Substitutions in a minibinder against an N-acetyltransferase domain

The starting design is an 87-residue minibinder that lays four strands and their loops against an N-acetyltransferase domain-containing protein from Alphaproteobacteria. All structures and binding effects described here come from computation, not experiment.

Target: MQVRTAETGDAEAMSRILKAITAATGRERPSDVAFVLSTYVRHPAGILCSVAVSELNEVVGFQSLIRAVPGNPYDVEAGGGIIGTHIDPLAHRAGIGKALFAISRAAAASAGFERIDAKIGRGNHAALRYYEALSFRTYREEADAIHKVFEVTTEAS

Starting design: DEEFKRFKEALEKLKEENTDKVEKVEGFPREYKYEFYVYLKNGVIIQVTLSKELKLKLFAGATEEQLKNAEEIMKLIKEEFEKFKKQ

Computed backbone of the complex, before any changes:
């Protein structure tokens, strides 16, 4: 398995992953190619969007790291990173999300971020466990979401 | 549910009146709010969150021209919300 920067040609596969997640969870969300291109591949505040590619050359997950600008839709303090993680629920390979985060964490450090924020739906227990396993900690709770943060500068290089 | 349908219809009408700038509207009812996504033809996506108040966020888009077009459409959405509130 390899992790690489997402390209416009990956947008169809990324869209398929979002739709597969909706099919597995029942939670509808924007998922077409136009949404993927605008939000992940070509996000104007994007630092890095990465895809995980299987040995069969299939995209099996992606992770987006963007800069938190004033007025962002996640209500995150400006200046740090915002991360989103999407893994094909039918992929049976361990470590996809860990491999993605290793690259996103390096990109956050290179961008000079001191923190990376994740906004997680309250019922998304798998995502909550994922970010907790990566040492994200909860710092804010809302009716429908939990906010977790990773401290980029808290670990020795 | 009835509020979701009413506001979605208002946004669809806004799209029909602004076809030179607005490509489509999607709506997703949630447990405590309604989320809408207004797609502009220039690649901007406006997230519209409706609860007790209206929240508008630029979900994607950053060029000066994109921001200018987004501000125009956001103003129209705010006007629709003011009408919606009076009903």
């Amino acid at each position: 398995m390899q992790v690489r920067t997402a390209e416009t040609g990956d947008a169809e596969a990324m869209s398929r992953i979002l739709k597969a997640i909706t099919a597995a969870t029942g939670r509808e969300r924007p998922s077409d190619v136009a949404f993927v291109l605008s939000t992940y591949v070509r996000h104007p505040a994007g630092i890095l969007c990465s895809v995980a590619v299987s040995e069969l050359n299939e995209v099996v997950g992606f992770q987006s790291l963007i800069r938190a600008v004033p007025g962002n839709p996640y209500d995150v303090e400006a200046g740090g990173g915002i991360i989103g993680t999407h893994i094909d629920p039918l992929a049976h390979r361990a470590g996809i999300g860990k491999a993605l985060f290793a690259i996103s964490r390096a990109a956050a450090a290179s961008a000079g971020f001191e923190r990376i924020d994740a906004k997680i739906g309250r019922g998304n227990h798998a995502a909550l466990r994922y970010y907790e396993a990566l040492s994200f900690r909860t710092y804010r709770e809302e009716a429908d979401a939990i906010h977790k943060v990773f401290e980029v500068t808290t670990e020795a290089s | 549910d009835e509020e979701f349908k009413r506001f979605k219809e208002a946004l669809e009408k806004l799209k029909e009146e602004n076809t030179d700038k607005v490509e489509k509207v999607e709506g997703f009812p949630r447990e405590y709010k309604y989320e809408f996504y207004v797609y502009l033809k220039n690649g901007v996506i406006i997230q519209v969150t409706l609860s007790k108040e209206l929240k508008l966020k630029l979900f994607a888009g950053a060029t000066e021209e994109q921001l200018k077009n987004a501000e125009e459409i956001m103003k129209l959405i705010k006007e629709e919300f003011e009408k919606f509130k009076k009903q």

The binder's Phe28 lies along the target's Glu28 to Pro30 loop, while its Tyr37, Tyr39, Ile45 and Phe59 gather around the target's helical Phe35. Binder lysines 24, 33 and 57 form salt bridges with target aspartates 32, 144 and 75, respectively. Each candidate is compared with the reference, the best design so far, and every substitution is in the binder.

What do Arg30Gln, Tyr39Phe and Phe59Met do to the starting design?

Prediction: The candidate ranks far lower, with no reliable placement. In the reference, loop residue Arg30 hydrogen-bonds to the backbone of target Glu28, and both aromatic rings touch target Phe35. Any of these substitutions could be responsible.

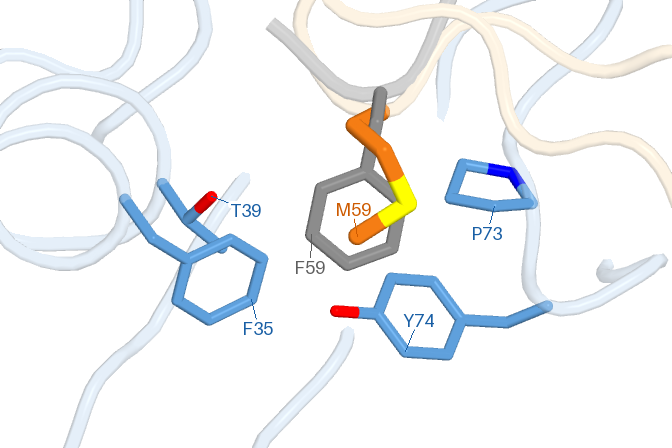
Phe59Met near target Phe35, Thr39, Pro73 and Tyr74, with the old side chain gray, the new one orange and target residues blue. Dashes in these pictures mark polar contacts in a single prediction; the description keeps to bonds found in a majority of the models.

How do Glu26Leu, Gly61Ala and Leu67Glu fare?

Prediction: They rank far higher and enter the reference. On the first strand, Glu26 sits near the like-charged target Asp32, whereas leucine rests against target Pro30. Binder Tyr39 also gains a hydrogen bond to that aspartate. Trading repulsion for nonpolar contact plausibly helps, though it is not tested alone. Ala61 only grazes the target, and helical Glu67 makes no lasting contact.

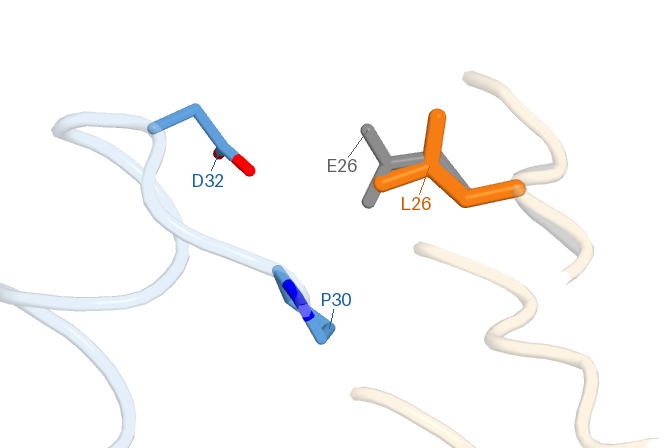
Glu26Leu beside target Pro30 and Asp32.

What follows from Phe28Tyr, Tyr37Arg and Phe59Ser?

Prediction: The model finds binding much less likely and settles on no pose. The original strand residues cover target Pro30, Phe35 and Pro73, nonpolar surfaces that may suit these more polar replacements poorly.

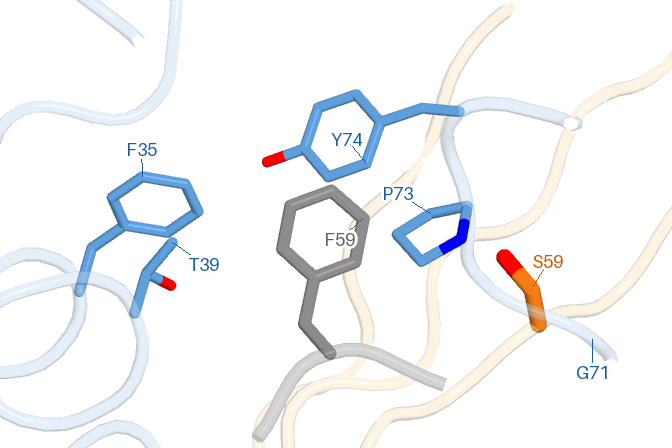
Phe59Ser, laid onto the earlier pose, with target Phe35, Thr39, Gly71, Pro73 and Tyr74.

What about Arg30Gln with Ala61Gly?

Prediction: This pair is predicted to be very harmful. Gln30 lacks arginine's hydrogen bond to the target's Glu28 backbone, and binder Leu26 leaves target Pro30. Position 61 makes little contact either way, although glycine could loosen its loop.

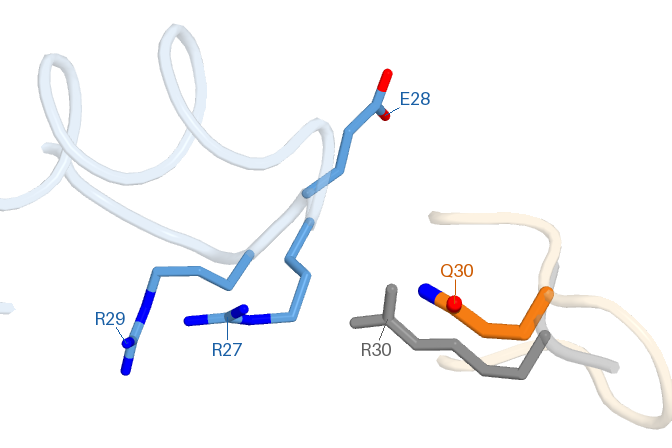
Arg30Gln near target Arg27, Glu28 and Arg29.

How does the binder respond to Arg30Lys, Lys33Ile and Tyr37Arg?

Prediction: It ranks worse and adopts a different pose. Ile33 cannot keep the salt bridge to target Asp144. Arg37 leaves target Pro30 and Phe35 to pair with Asp88, while Lys30 reaches target His92. These new contacts apparently do not repay the lost ones.

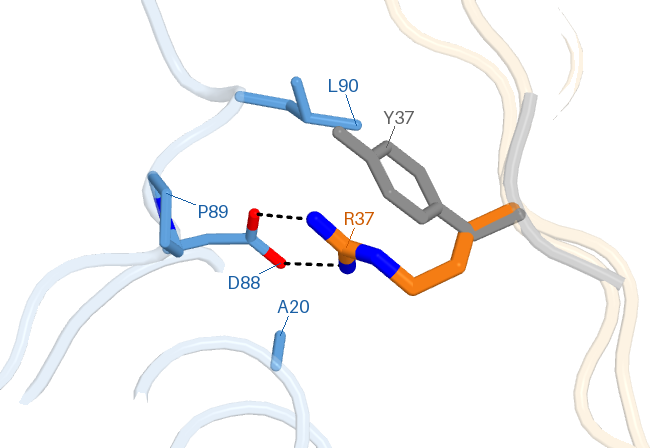
Tyr37Arg near target Ala20, Asp88, Pro89 and Leu90, with the old binder laid onto the new pose.

Where do Arg30Glu, Tyr39Glu and Lys57Met lead?

Prediction: They rank far worse, leaving the pose uncertain. In the reference pose, the glutamates would approach the target's acidic Glu28 and Asp32, and methionine could not form a salt bridge with its Asp75. Poor charge matching is a reasonable inference.

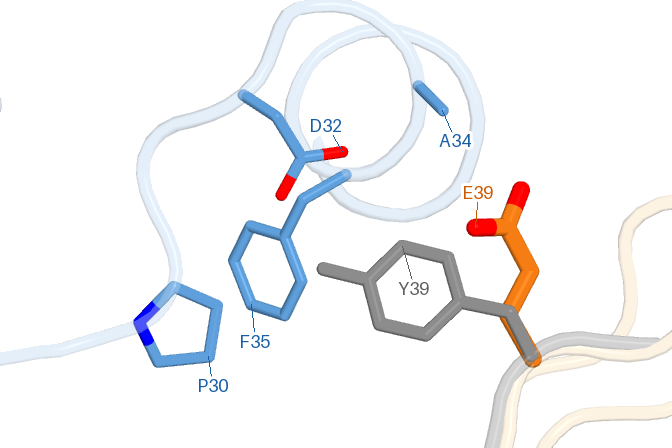
Tyr39Glu, laid onto the earlier pose, with target Pro30, Asp32, Ala34 and Phe35.

What is the effect of Tyr39Lys and Ala61Phe?

Prediction: Together they are predicted to be harmless, ranking about level, and the reference stays. Lys39 keeps contact with target Ala34 but loses Asp32 and Phe35. Phe61 spreads over the target's His43 to Ala45 and neighbors including Val69 and Pro73. Gain and loss may cancel.

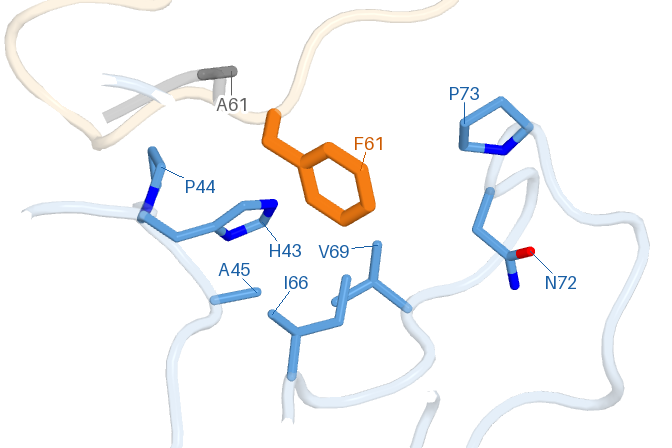
Ala61Phe among target His43, Pro44, Ala45, Ile66, Val69, Asn72 and Pro73.

How do Arg30Lys and Tyr39Leu compare?

Prediction: Binding is far less likely, by the model, and no dependable pose emerges. Lysine keeps the charge but lacks arginine's broad hydrogen-bonding group, while leucine has no hydroxyl to offer target Asp32. Either loss could matter.

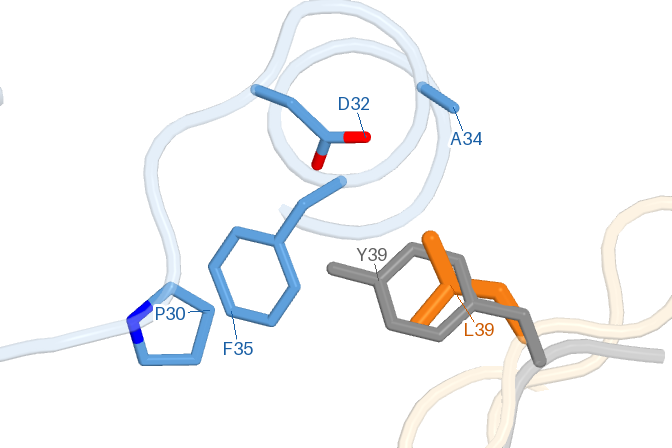
Tyr39Leu near target Pro30, Asp32, Ala34 and Phe35.

What happens with Tyr37Arg and Leu58Tyr?

Prediction: The candidate ranks much lower, in an altered pose. Arg37 again leaves target Pro30 and Phe35 for Ala20, Asp88 and Leu90, and position 58 loses its faint touch on target Pro73. The repeated shift suggests that Tyr37 helps locate the binder.

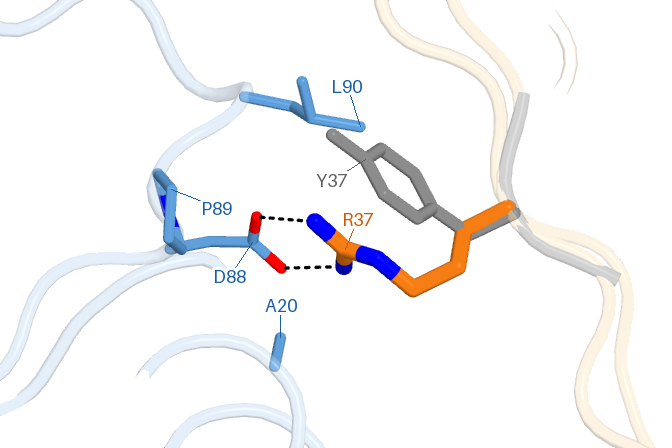
Tyr37Arg by target Ala20, Asp88, Pro89 and Leu90, with the old binder superimposed on the new pose.

What comes of Lys33Arg and Lys57Ala?

Prediction: The pair is predicted to be helpful and is carried forward. On the second strand, Arg33 keeps the bridge to target Asp144, despite nearing the positive Arg27. On the fourth, Ala57 gives up target Pro73 and Asp75. Binder Phe59 moves from target Phe35 toward Val69, while binder Tyr32 and Gln47 gain contacts with target Asp144 and Pro73, respectively. The contacts do not clearly explain the improvement.

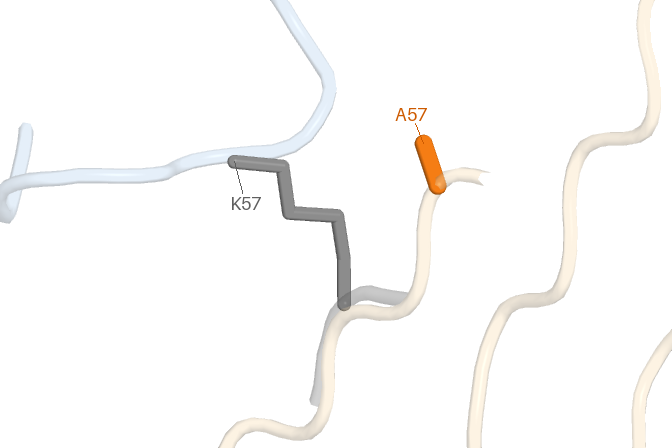
Lys57Ala, with the old binder laid onto the new pose and no target residue close enough to draw.

How do Ala57Lys and Thr63Tyr perform?

Prediction: They rank higher and join the reference. The restored Lys57 bridges to target Asp75 and hydrogen-bonds to the Asn72 backbone. Where loop residue Thr63 only brushes target Pro44, tyrosine lies against it and hydrogen-bonds to the backbone of target Arg42. Both may contribute.

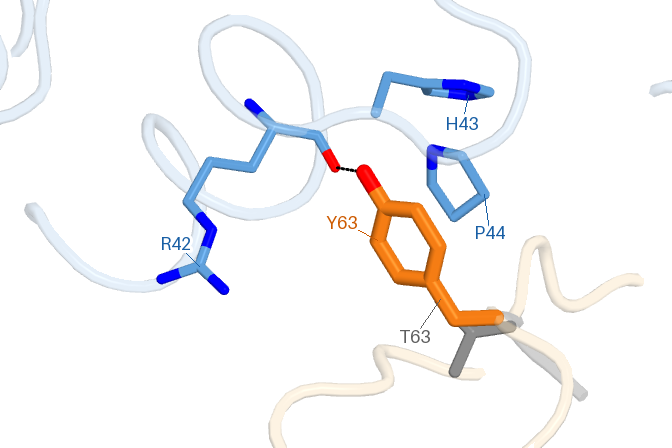
Thr63Tyr beside target Arg42, His43 and Pro44.

What do Arg33Met, Tyr39Met and Tyr63Phe bring?

Prediction: This candidate is less likely to bind, by the model. Met33 loses the bridge to target Asp144, and Met39 and Phe63 lose hydrogen bonds to target Asp32 and Arg42, respectively. Nonpolar contact remains but seems insufficient compensation.

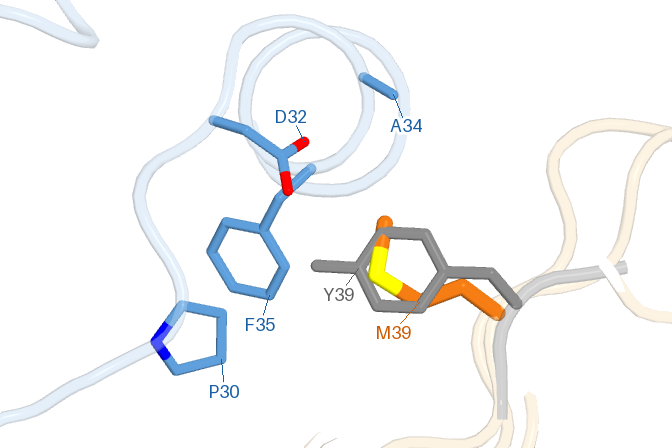
Tyr39Met with target Pro30, Asp32, Ala34 and Phe35.

How does Arg30Gln fare alongside Tyr63Thr?

Prediction: The combination ranks lower. The hydrogen bonds to the target backbone at Glu28 and Arg42 disappear, and binder Leu26 again leaves target Pro30. Less crowding of positive charge near target Arg27 apparently does not offset this.

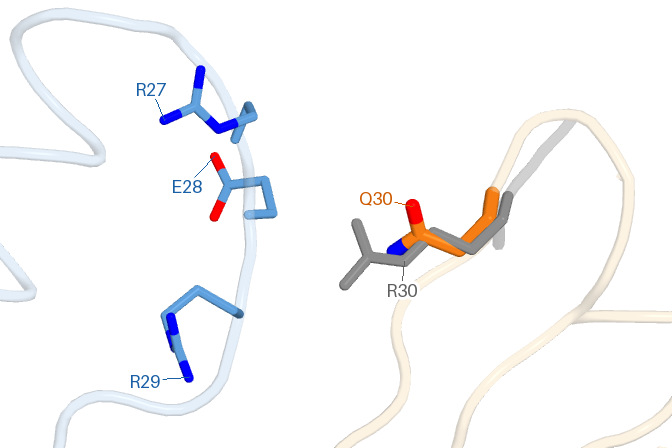
Arg30Gln beside target Arg27, Glu28 and Arg29.

What results from Arg30Asp and Phe59Asn?

Prediction: They are predicted to be strongly harmful. Asp30 makes no stable contact, and binder Lys24 and Leu26 lose their partners. Asn59 hydrogen-bonds to the backbone of target Gly71 but covers less of the Val69 to Pro73 loop than the ring does.

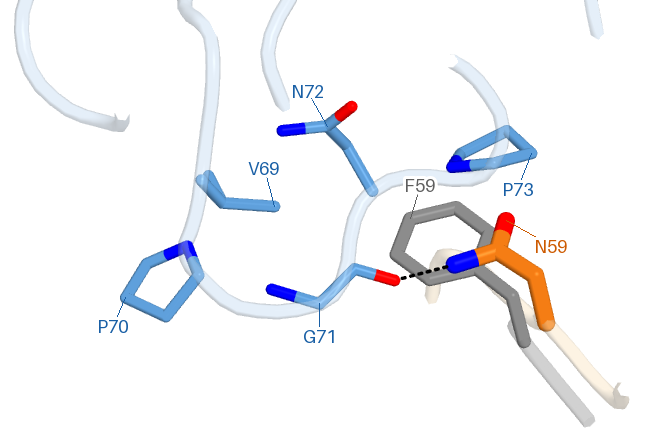
Phe59Asn against target Val69, Pro70, Gly71, Asn72 and Pro73.

What about Phe28Glu with Lys57Arg?

Prediction: The candidate ranks worse. Arg57 reproduces lysine's contacts with target Asn72 and Asp75. The binder's new Glu28 gives up the ring's packing and faces the target's own Glu28, making it the likelier cause.

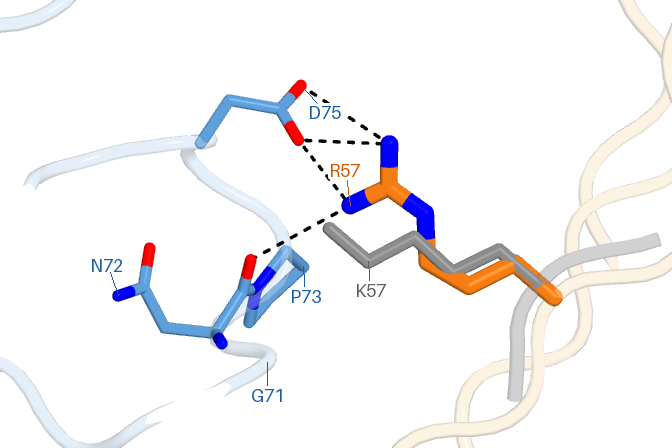
Lys57Arg near target Gly71, Asn72, Pro73 and Asp75.

How do Ile45Val and Ala62Ile fare?

Prediction: By the model, binding becomes much less likely. On the third strand, the shorter Val45 keeps target Ser38 but loses Phe35, and binder Gly43 loses its backbone hydrogen bond to that serine. Ile62, like alanine, hardly reaches target Pro44. Looser packing on the helix may explain the drop.

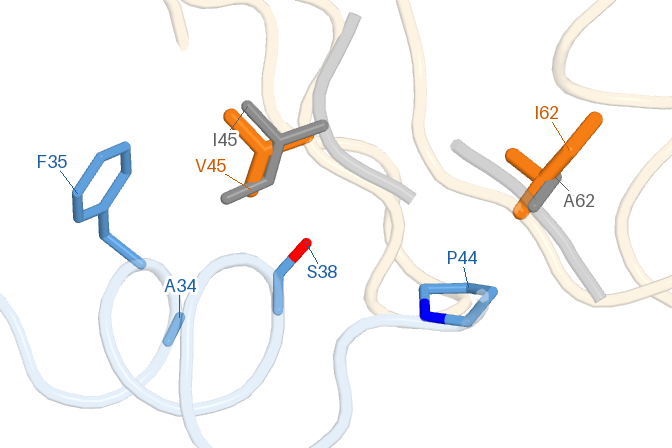
Ile45Val and Ala62Ile with target Ala34, Phe35, Ser38 and Pro44.

The best design overall carries Glu26Leu, Lys33Arg, Gly61Ala, Thr63Tyr and Leu67Glu. It ranks far above the start, with a confidently predicted interface.

Final design: DEEFKRFKEALEKLKEENTDKVEKVLGFPREYRYEFYVYLKNGVIIQVTLSKELKLKLFAAAYEEQEKNAEEIMKLIKEEFEKFKKQ

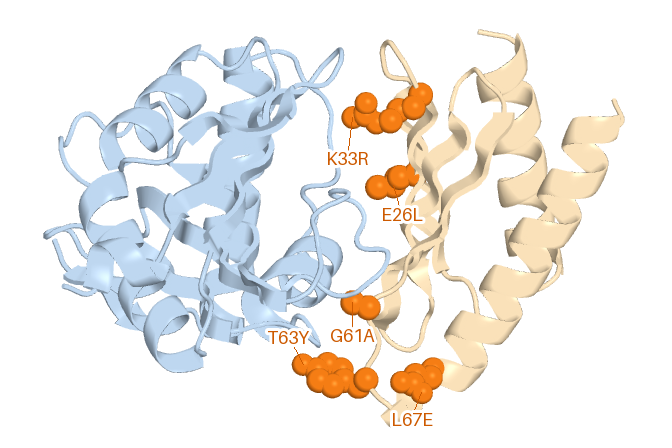
The final complex, target pale blue and binder pale orange, with side chains that differ from the start as orange spheres.

Because substitutions come in groups, individual preferences remain inferences. The predictions favor covering the target's Pro30 and Phe35 with binder Leu26, Phe28, Tyr37 and Ile45, and its Pro73 loop with an aromatic ring at binder position 59. Around these, they favor positive side chains at binder positions 24, 33 and 57, facing the target's aspartates. They also favor hydrogen bonds from binder Arg30, Tyr39 and Tyr63 to target Glu28, Asp32 and Arg42, respectively. Every candidate replacing Arg30 ranks lower, although that residue sits near a like charge.

The predictions argue against acidic side chains near target Glu28 or Asp32, arginine at binder position 37, and smaller side chains at binder positions 45 and 59.